# A nanobody meets a phage gp6-like connector protein

We begin with a nanobody sitting against a largely helical surface of its target, a phage gp6-like head-tail connector protein from Bacillales.

Here is the target: MEPSIALRTRLRRLLNEVIPAGGTEANTNFTDAELDLILTESVDLNAAASTGWLEKAGLLEGEIESYTTGNESYDLTSLKDKLNHAMVMANKYAEMSAAAAAKTASGVMLRVCPPKVL

And here is the starting binder: QVQLQESGGGLVQAGGSLRLSCAASGRTSNINSMGWFRQAPGKEREFVAAIKLRYGVPYDADSVKGRFAISRDNAKNTVYLQMNSLKPEDTAVYYCAAYVGAKGFYDPDKAKYWGQGTQVTVSS

Computed backbone of the complex, before any changes:
């Protein structure tokens, strides 16, 4: 999709990556340029949000791995909780994007009662 | 662990150019950004430039904007600092740094890995 200041601002809110008062994009996990690249490669805002949460999950996985190999005394429970949250959010936005795509595909209803598989 | 090796420093006349390299080796898959700091004698270590490796987005300190350009080659796990229009004020030891986290890549205290440094001397 075409990036814009408005879309970038909305994406920051969906990712919980709002630039803090008195701060800059460097105080967040994503710069404006990075968010514009995510928007460019995404079909809709929900797909962009799913991608952003997956990237946050990847950052947290790397952080956990670095402490495990460094054998530091940090409390990893908080990082693992944040990782789980990021995965939940990524899946939520992926489902919202997929639901929108299914409606656009002419609204064909399948008569199969699908099991929920996450 | 990750090791960082700087190269390309040396003596150059004012107005000249140098290209610094920083090669990362070891377990580099968790590095999210790499950058350069410099320290002149009697001064604090100063941020120069950084690049986010996933998308190749660069960031420059105001003091070097328009004169220095950071770039990357992910296939070689290497970042480069092209330094143009060098001034005597740019004389310093230049240090490569690598970050696991995405925030605070301007903050030397958040860097996970450091190189040994390379001397850049700009004569008038």

Every structure and outcome we discuss comes from computation, with no affinity measured. Numbering runs sequentially along each chain and follows no antibody scheme.

In CDR1, Asn30 and Asn32 rest on the target's Gly62 and Leu59, respectively. In CDR2, Lys52 forms a salt bridge with target Glu34, Arg54 and Tyr55 meet target Glu55, and Val57 and Tyr59 lie against target Ala33 and Thr31. CDR3 runs along the target from Ala26 to Asn29. Each mutant is built on the best design so far, which we call the current lead, and is judged against it.

## The CDR2 face

We first change Tyr59 to Phe. If this substitution is made, the binder is predicted to bind about equally well. Removing the hydroxyl costs a hydrogen bond to target Thr31, although the ring still rests there. That bond seems dispensable, or is offset by small adjustments elsewhere. We keep the starting design.

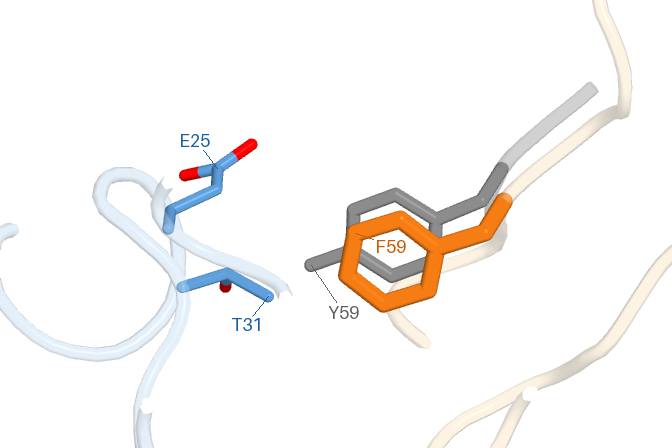
Tyr59 to Phe, with the old side chain in gray, the new one in orange, and target Glu25 and Thr31 in blue. In every panel, a dashed line is a polar contact in that particular model; a bond that most other predictions lack is treated as absent in the text.

Next come Arg27 to Lys and Tyr55 to Arg together. As long as both are included, the binder is expected to outbind the current lead. Arg27 only grazes target Glu65, whereas Lys27 forms a salt bridge with it. Tyr55 lies against target Glu34, Leu37 and Glu55, hydrogen bonding to the last. Arg55 instead lies along target Leu37 and Ile38 and forms salt bridges with target Glu41 and Glu55. This mutant alone cannot divide the credit, and both substitutions go forward.

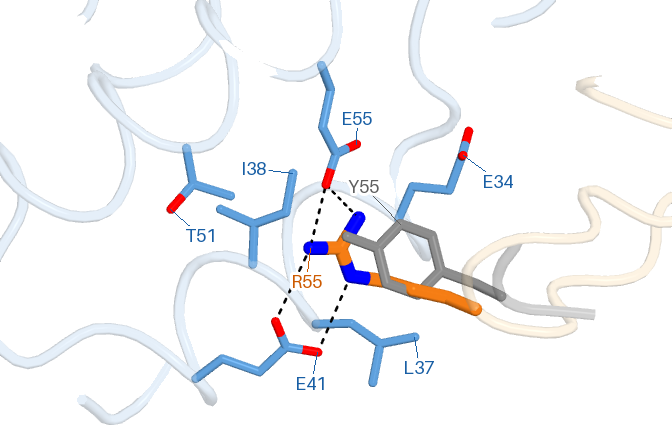
Tyr55 to Arg, with target Glu34, Leu37, Ile38, Glu41, Thr51 and Glu55.

Now we change Arg55 to Tyr, leaving Lys27 in place. After this substitution, the predicted affinity is lower. Tyrosine hydrogen bonds to target Glu55 but gives up the salt bridges and the contact with target Ile38. This isolates a benefit of arginine, probably because its long stem and charged tip suit a hydrophobic patch bordered by acids. Arg55 stays.

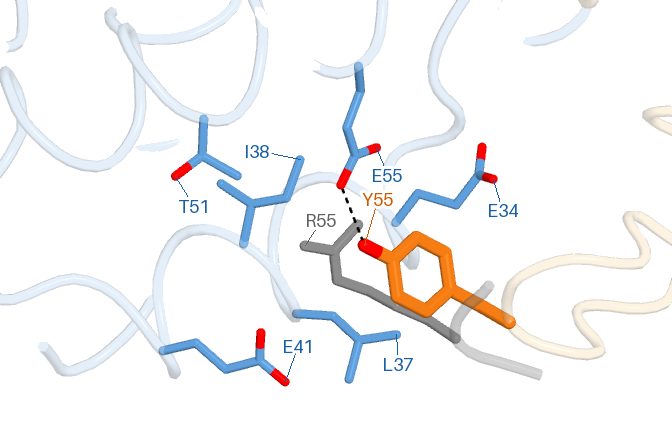
Arg55 to Tyr, with target Glu34, Leu37, Ile38, Glu41, Thr51 and Glu55.

## CDR3 and its CDR2 neighbours

Incorporating Gly101 to Arg is predicted to boost affinity. The glycine has no lasting contact with the target, while arginine reaches target Glu63 for a salt bridge and target Tyr67 for a hydrogen bond. Binder Val100 loses its contact with that glutamate, apparently an affordable trade. This mutant becomes the current lead.

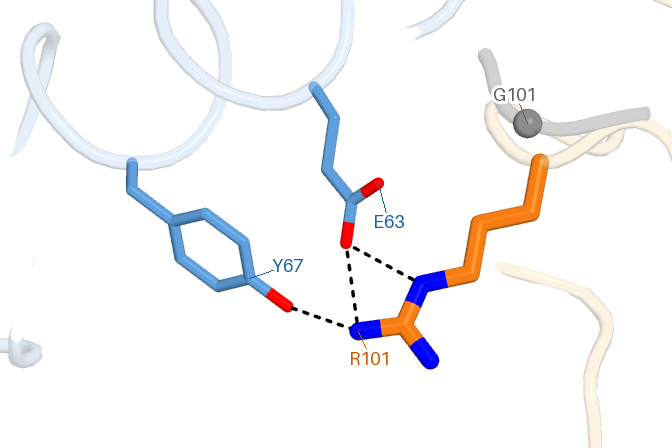
Gly101 to Arg, with target Glu63 and Tyr67.

It is Tyr106 to Asp that we evaluate next, and the result is modelled as a tighter binder. The tyrosine rests on target Ala26 and hydrogen bonds to target Asn27, whereas aspartate only brushes that alanine. Elsewhere, binder Lys52 gains a hydrogen bond to the backbone of target Asn29. The local contacts do not explain the improvement, but Asp106 goes forward.

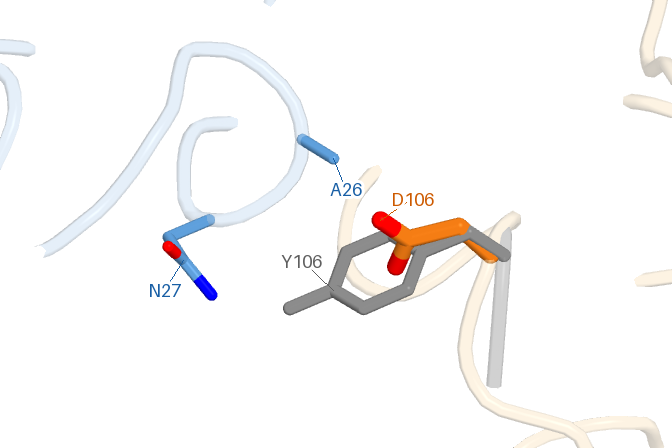
Tyr106 to Asp, with target Ala26 and Asn27.

Arg55 to Tyr in this updated binder: likely a poorer binder than the current lead, by prediction. Again, salt bridges to target Glu41 and Glu55 give way to ring packing and a hydrogen bond to the latter. The preference for arginine survives the changes in CDR3, so we keep it.

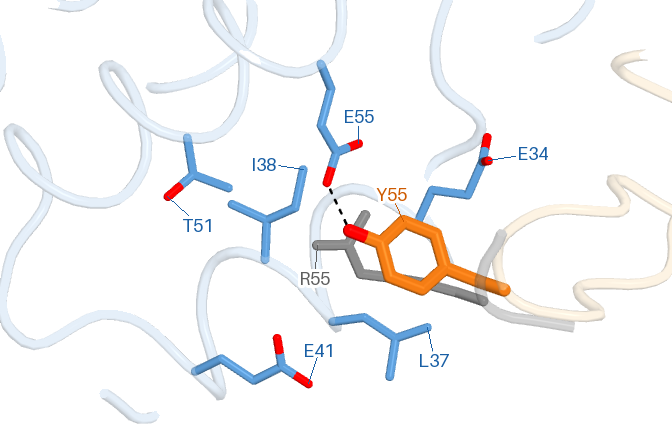
Arg55 to Tyr, among target Glu34, Leu37, Ile38, Glu41, Thr51 and Glu55.

If we change Val100 to Gly, the computed binding is about the same. In the current lead, the valine leans on target Ser66, and glycine holds no steady contact. Binder Asp106 settles against target Ala26, while binder Arg55 leaves target Ile38. The valine appears to contribute little overall, though with nothing gained we retain it.

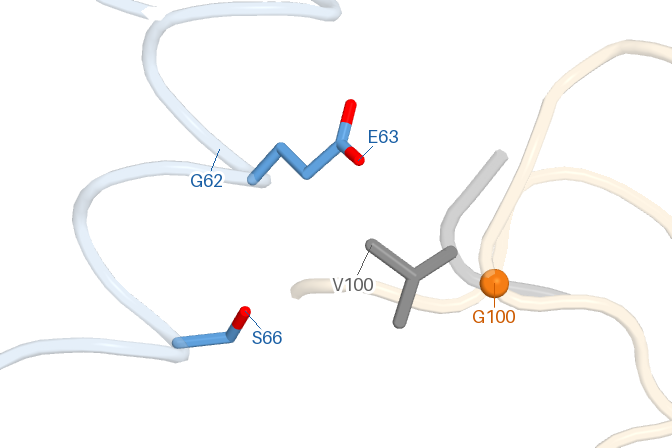
Val100 to Gly, with target Gly62, Glu63 and Ser66.

With Ala102 to Gly included, the binder is expected to outbind the current lead. Notice that contact decreases here: alanine sits against target Asn29 and Leu59, and glycine only skims them. Perhaps losing the methyl group relieves crowding, or lets the loop adopt a backbone shape that is easier for glycine. We carry Gly102 forward.

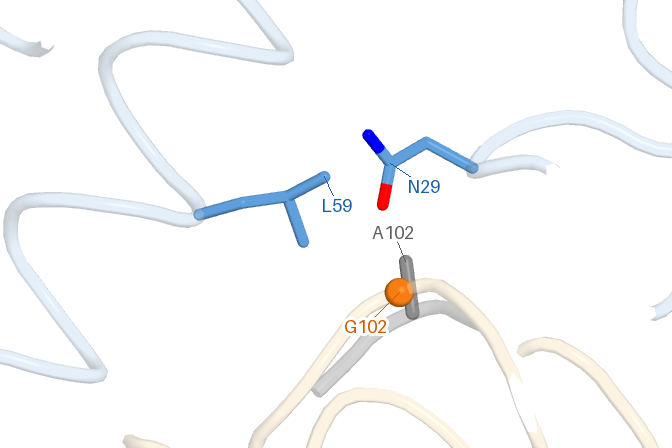
Ala102 to Gly, with target Asn29 and Leu59.

After Phe105 to Thr, the predicted affinity is far lower. The phenyl ring covers target Ala26 and Thr31, while threonine hardly reaches the alanine. Binder Tyr59 also loses its contact with target Glu25. A short, polar side chain apparently cannot replace that broad nonpolar surface, so Phe105 stays.

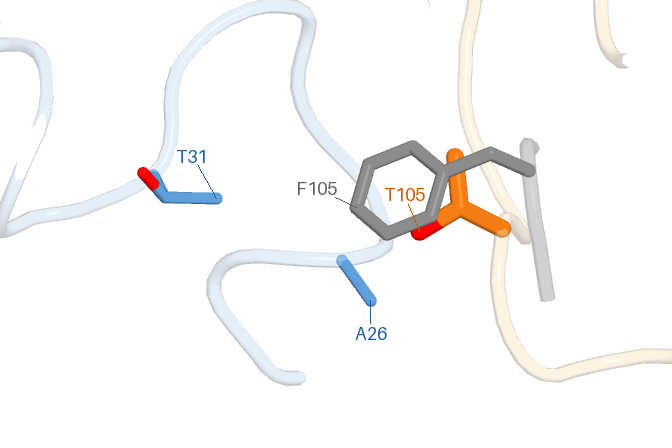
Phe105 to Thr, with target Ala26 and Thr31.

Incorporating Val57 to Ser is predicted to reduce affinity. Both side chains touch target Glu34, and serine adds a hydrogen bond to target Thr31. However, binder Arg54 loses its salt bridge with target Glu55. The new bond may not repay that loss, or the cost of drawing a hydroxyl out of water. We keep Val57.

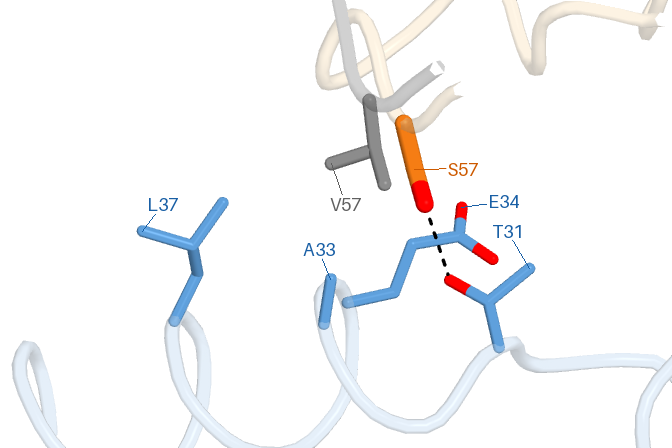
Val57 to Ser, with target Thr31, Ala33, Glu34 and Leu37.

## Around the target helix from Glu55 to Glu63

It is Arg101 to Phe that we consider now, and this mutant is computed to bind more tightly than the current lead. Arginine's salt bridge to target Glu63 disappears, and the ring settles among target Asn29, Lys56, Leu59 and Leu60. Burying it against the leucines and the lysine's hydrocarbon stem plausibly outweighs the lost charge pair.

The neighbours adjust too. Binder Asn30 gains a hydrogen bond to target Glu63, and binder Asn32 gains one to the backbone of target Asn29, while binder Lys103 and Gly104 give up contacts along target Ala26 to Thr28. Phe101 goes forward.

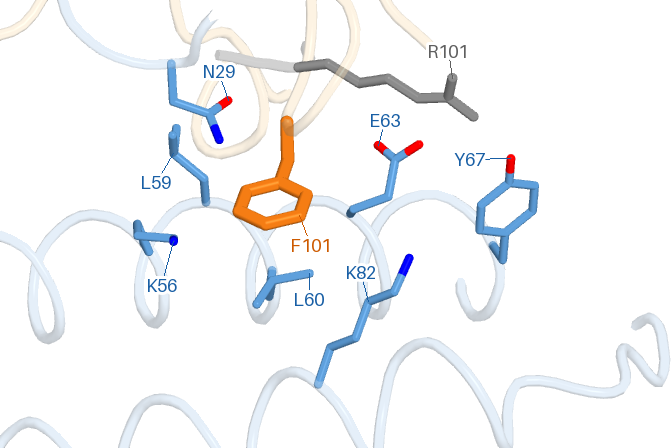
Arg101 to Phe, with target Asn29, Lys56, Leu59, Leu60, Glu63, Tyr67 and Lys82.

Asn32 to Lys in the binder: likely weaker than the current lead, the prediction says. Lysine still touches target Leu59 but lacks asparagine's hydrogen bond to the backbone of target Asn29. The nanobody shifts on the target, and binder Asn30 loses its hold on target Glu63. The compact amide seems to fit this spot better than a long, charged chain, and we keep it.

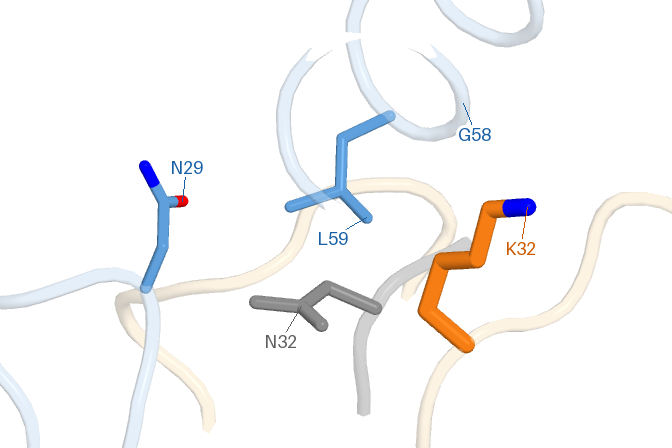
Asn32 to Lys, with target Asn29, Gly58 and Leu59.

If we change Arg55 to Met, the binder is predicted to bind far worse. Methionine preserves the packing against target Leu37 and Ile38, and also touches target Glu34 and Glu55, but it cannot form salt bridges. Together with the tyrosine mutants, this suggests that packing alone is insufficient and that the positive charge matters. Arg55 stays.

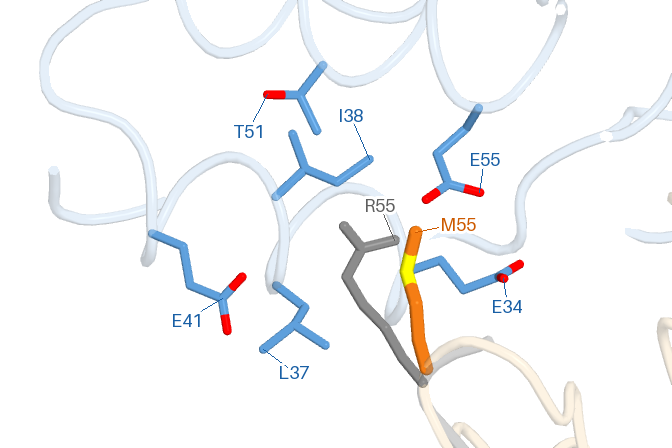
Arg55 to Met, with target Glu34, Leu37, Ile38, Glu41, Thr51 and Glu55.

With Phe101 to Pro included, the binder is expected to fall far short of the current lead. Of the ring's partners, proline retains only target Leu59. CDR1 also rearranges its contacts, and binder Asn30 and Asn32 lose their hydrogen bonds. Proline probably fills the site poorly and may constrain the loop as well. We keep Phe101.

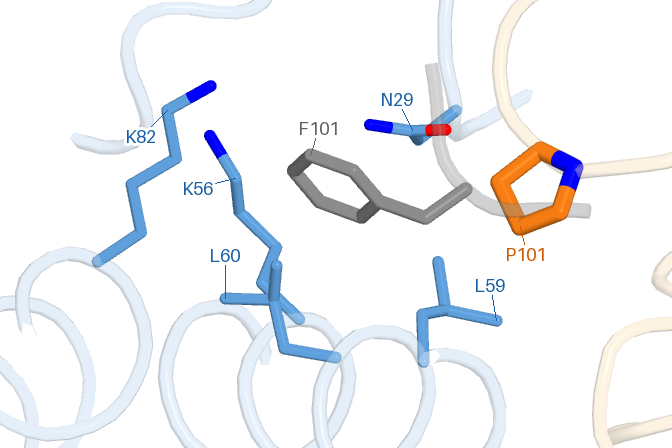
Phe101 to Pro, with target Asn29, Lys56, Leu59, Leu60 and Lys82.

After Gly102 to Leu, the modelled affinity is much lower. In the current lead, glycine's backbone hydrogen bonds to target Asn29, and leucine's does the same, so the contacts offer no explanation. Since alanine also fares worse than glycine, limited room or backbone geometry is a reasonable guess. Gly102 stays.

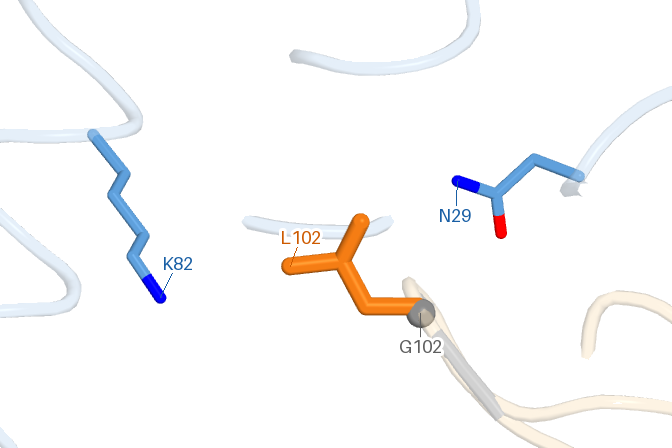
Gly102 to Leu, with target Asn29 and Lys82.

Incorporating Ser29 to Gly in the binder is predicted to reduce affinity. Serine only grazes target Gly58, Leu59, Gly62 and Glu65, and glycine keeps a faint touch on just the target glycines. Farther away, binder Lys112 loses its hydrogen bond to target Ser66. Such light local contacts explain little, though glycine may loosen CDR1. We retain Ser29.

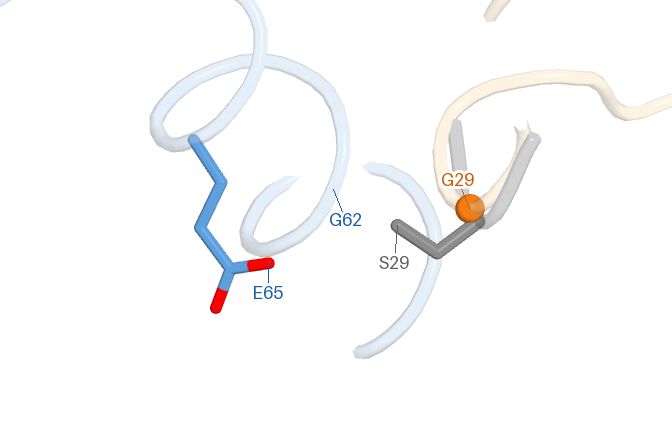
Ser29 to Gly, with target Gly62 and Glu65.

## The whole interface

The best design overall carries Arg27 to Lys, Tyr55 to Arg, Gly101 to Phe, Ala102 to Gly and Tyr106 to Asp. It is predicted to bind far better than the starting design, and its interface is modelled with confidence.

Here is its sequence: QVQLQESGGGLVQAGGSLRLSCAASGKTSNINSMGWFRQAPGKEREFVAAIKLRRGVPYDADSVKGRFAISRDNAKNTVYLQMNSLKPEDTAVYYCAAYVFGKGFDDPDKAKYWGQGTQVTVSS

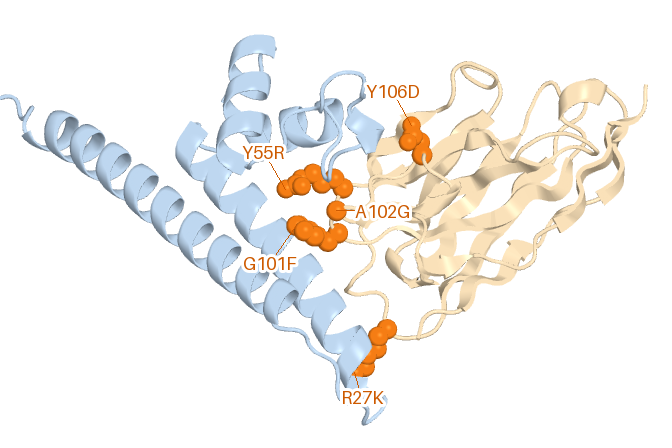
The final complex, with the target in pale blue, the binder in pale orange, and side chains that differ from the start as orange spheres.

So what does this target want from a binder? The predictions favor a long, positive side chain at binder position 55, where arginine crosses target Leu37 and Ile38 and pairs with target Glu41 and Glu55. They favor phenyl rings in CDR3, at 101 against target Lys56, Leu59 and Leu60, and at 105 against target Ala26 and Thr31.

Around these anchors, they prefer the binder's Gly102, Asp106, Val57 and Ser29, with the amide of Asn32 bonding to the target backbone. Binder Lys27 is never tested alone, while Phe at binder position 59 and Gly at 100 make little difference.

On the binder, the predictions advise against neutral replacements at 55, proline at 101, bulk at 102, small polar side chains at 57 or 105, lysine at 32 and glycine at 29.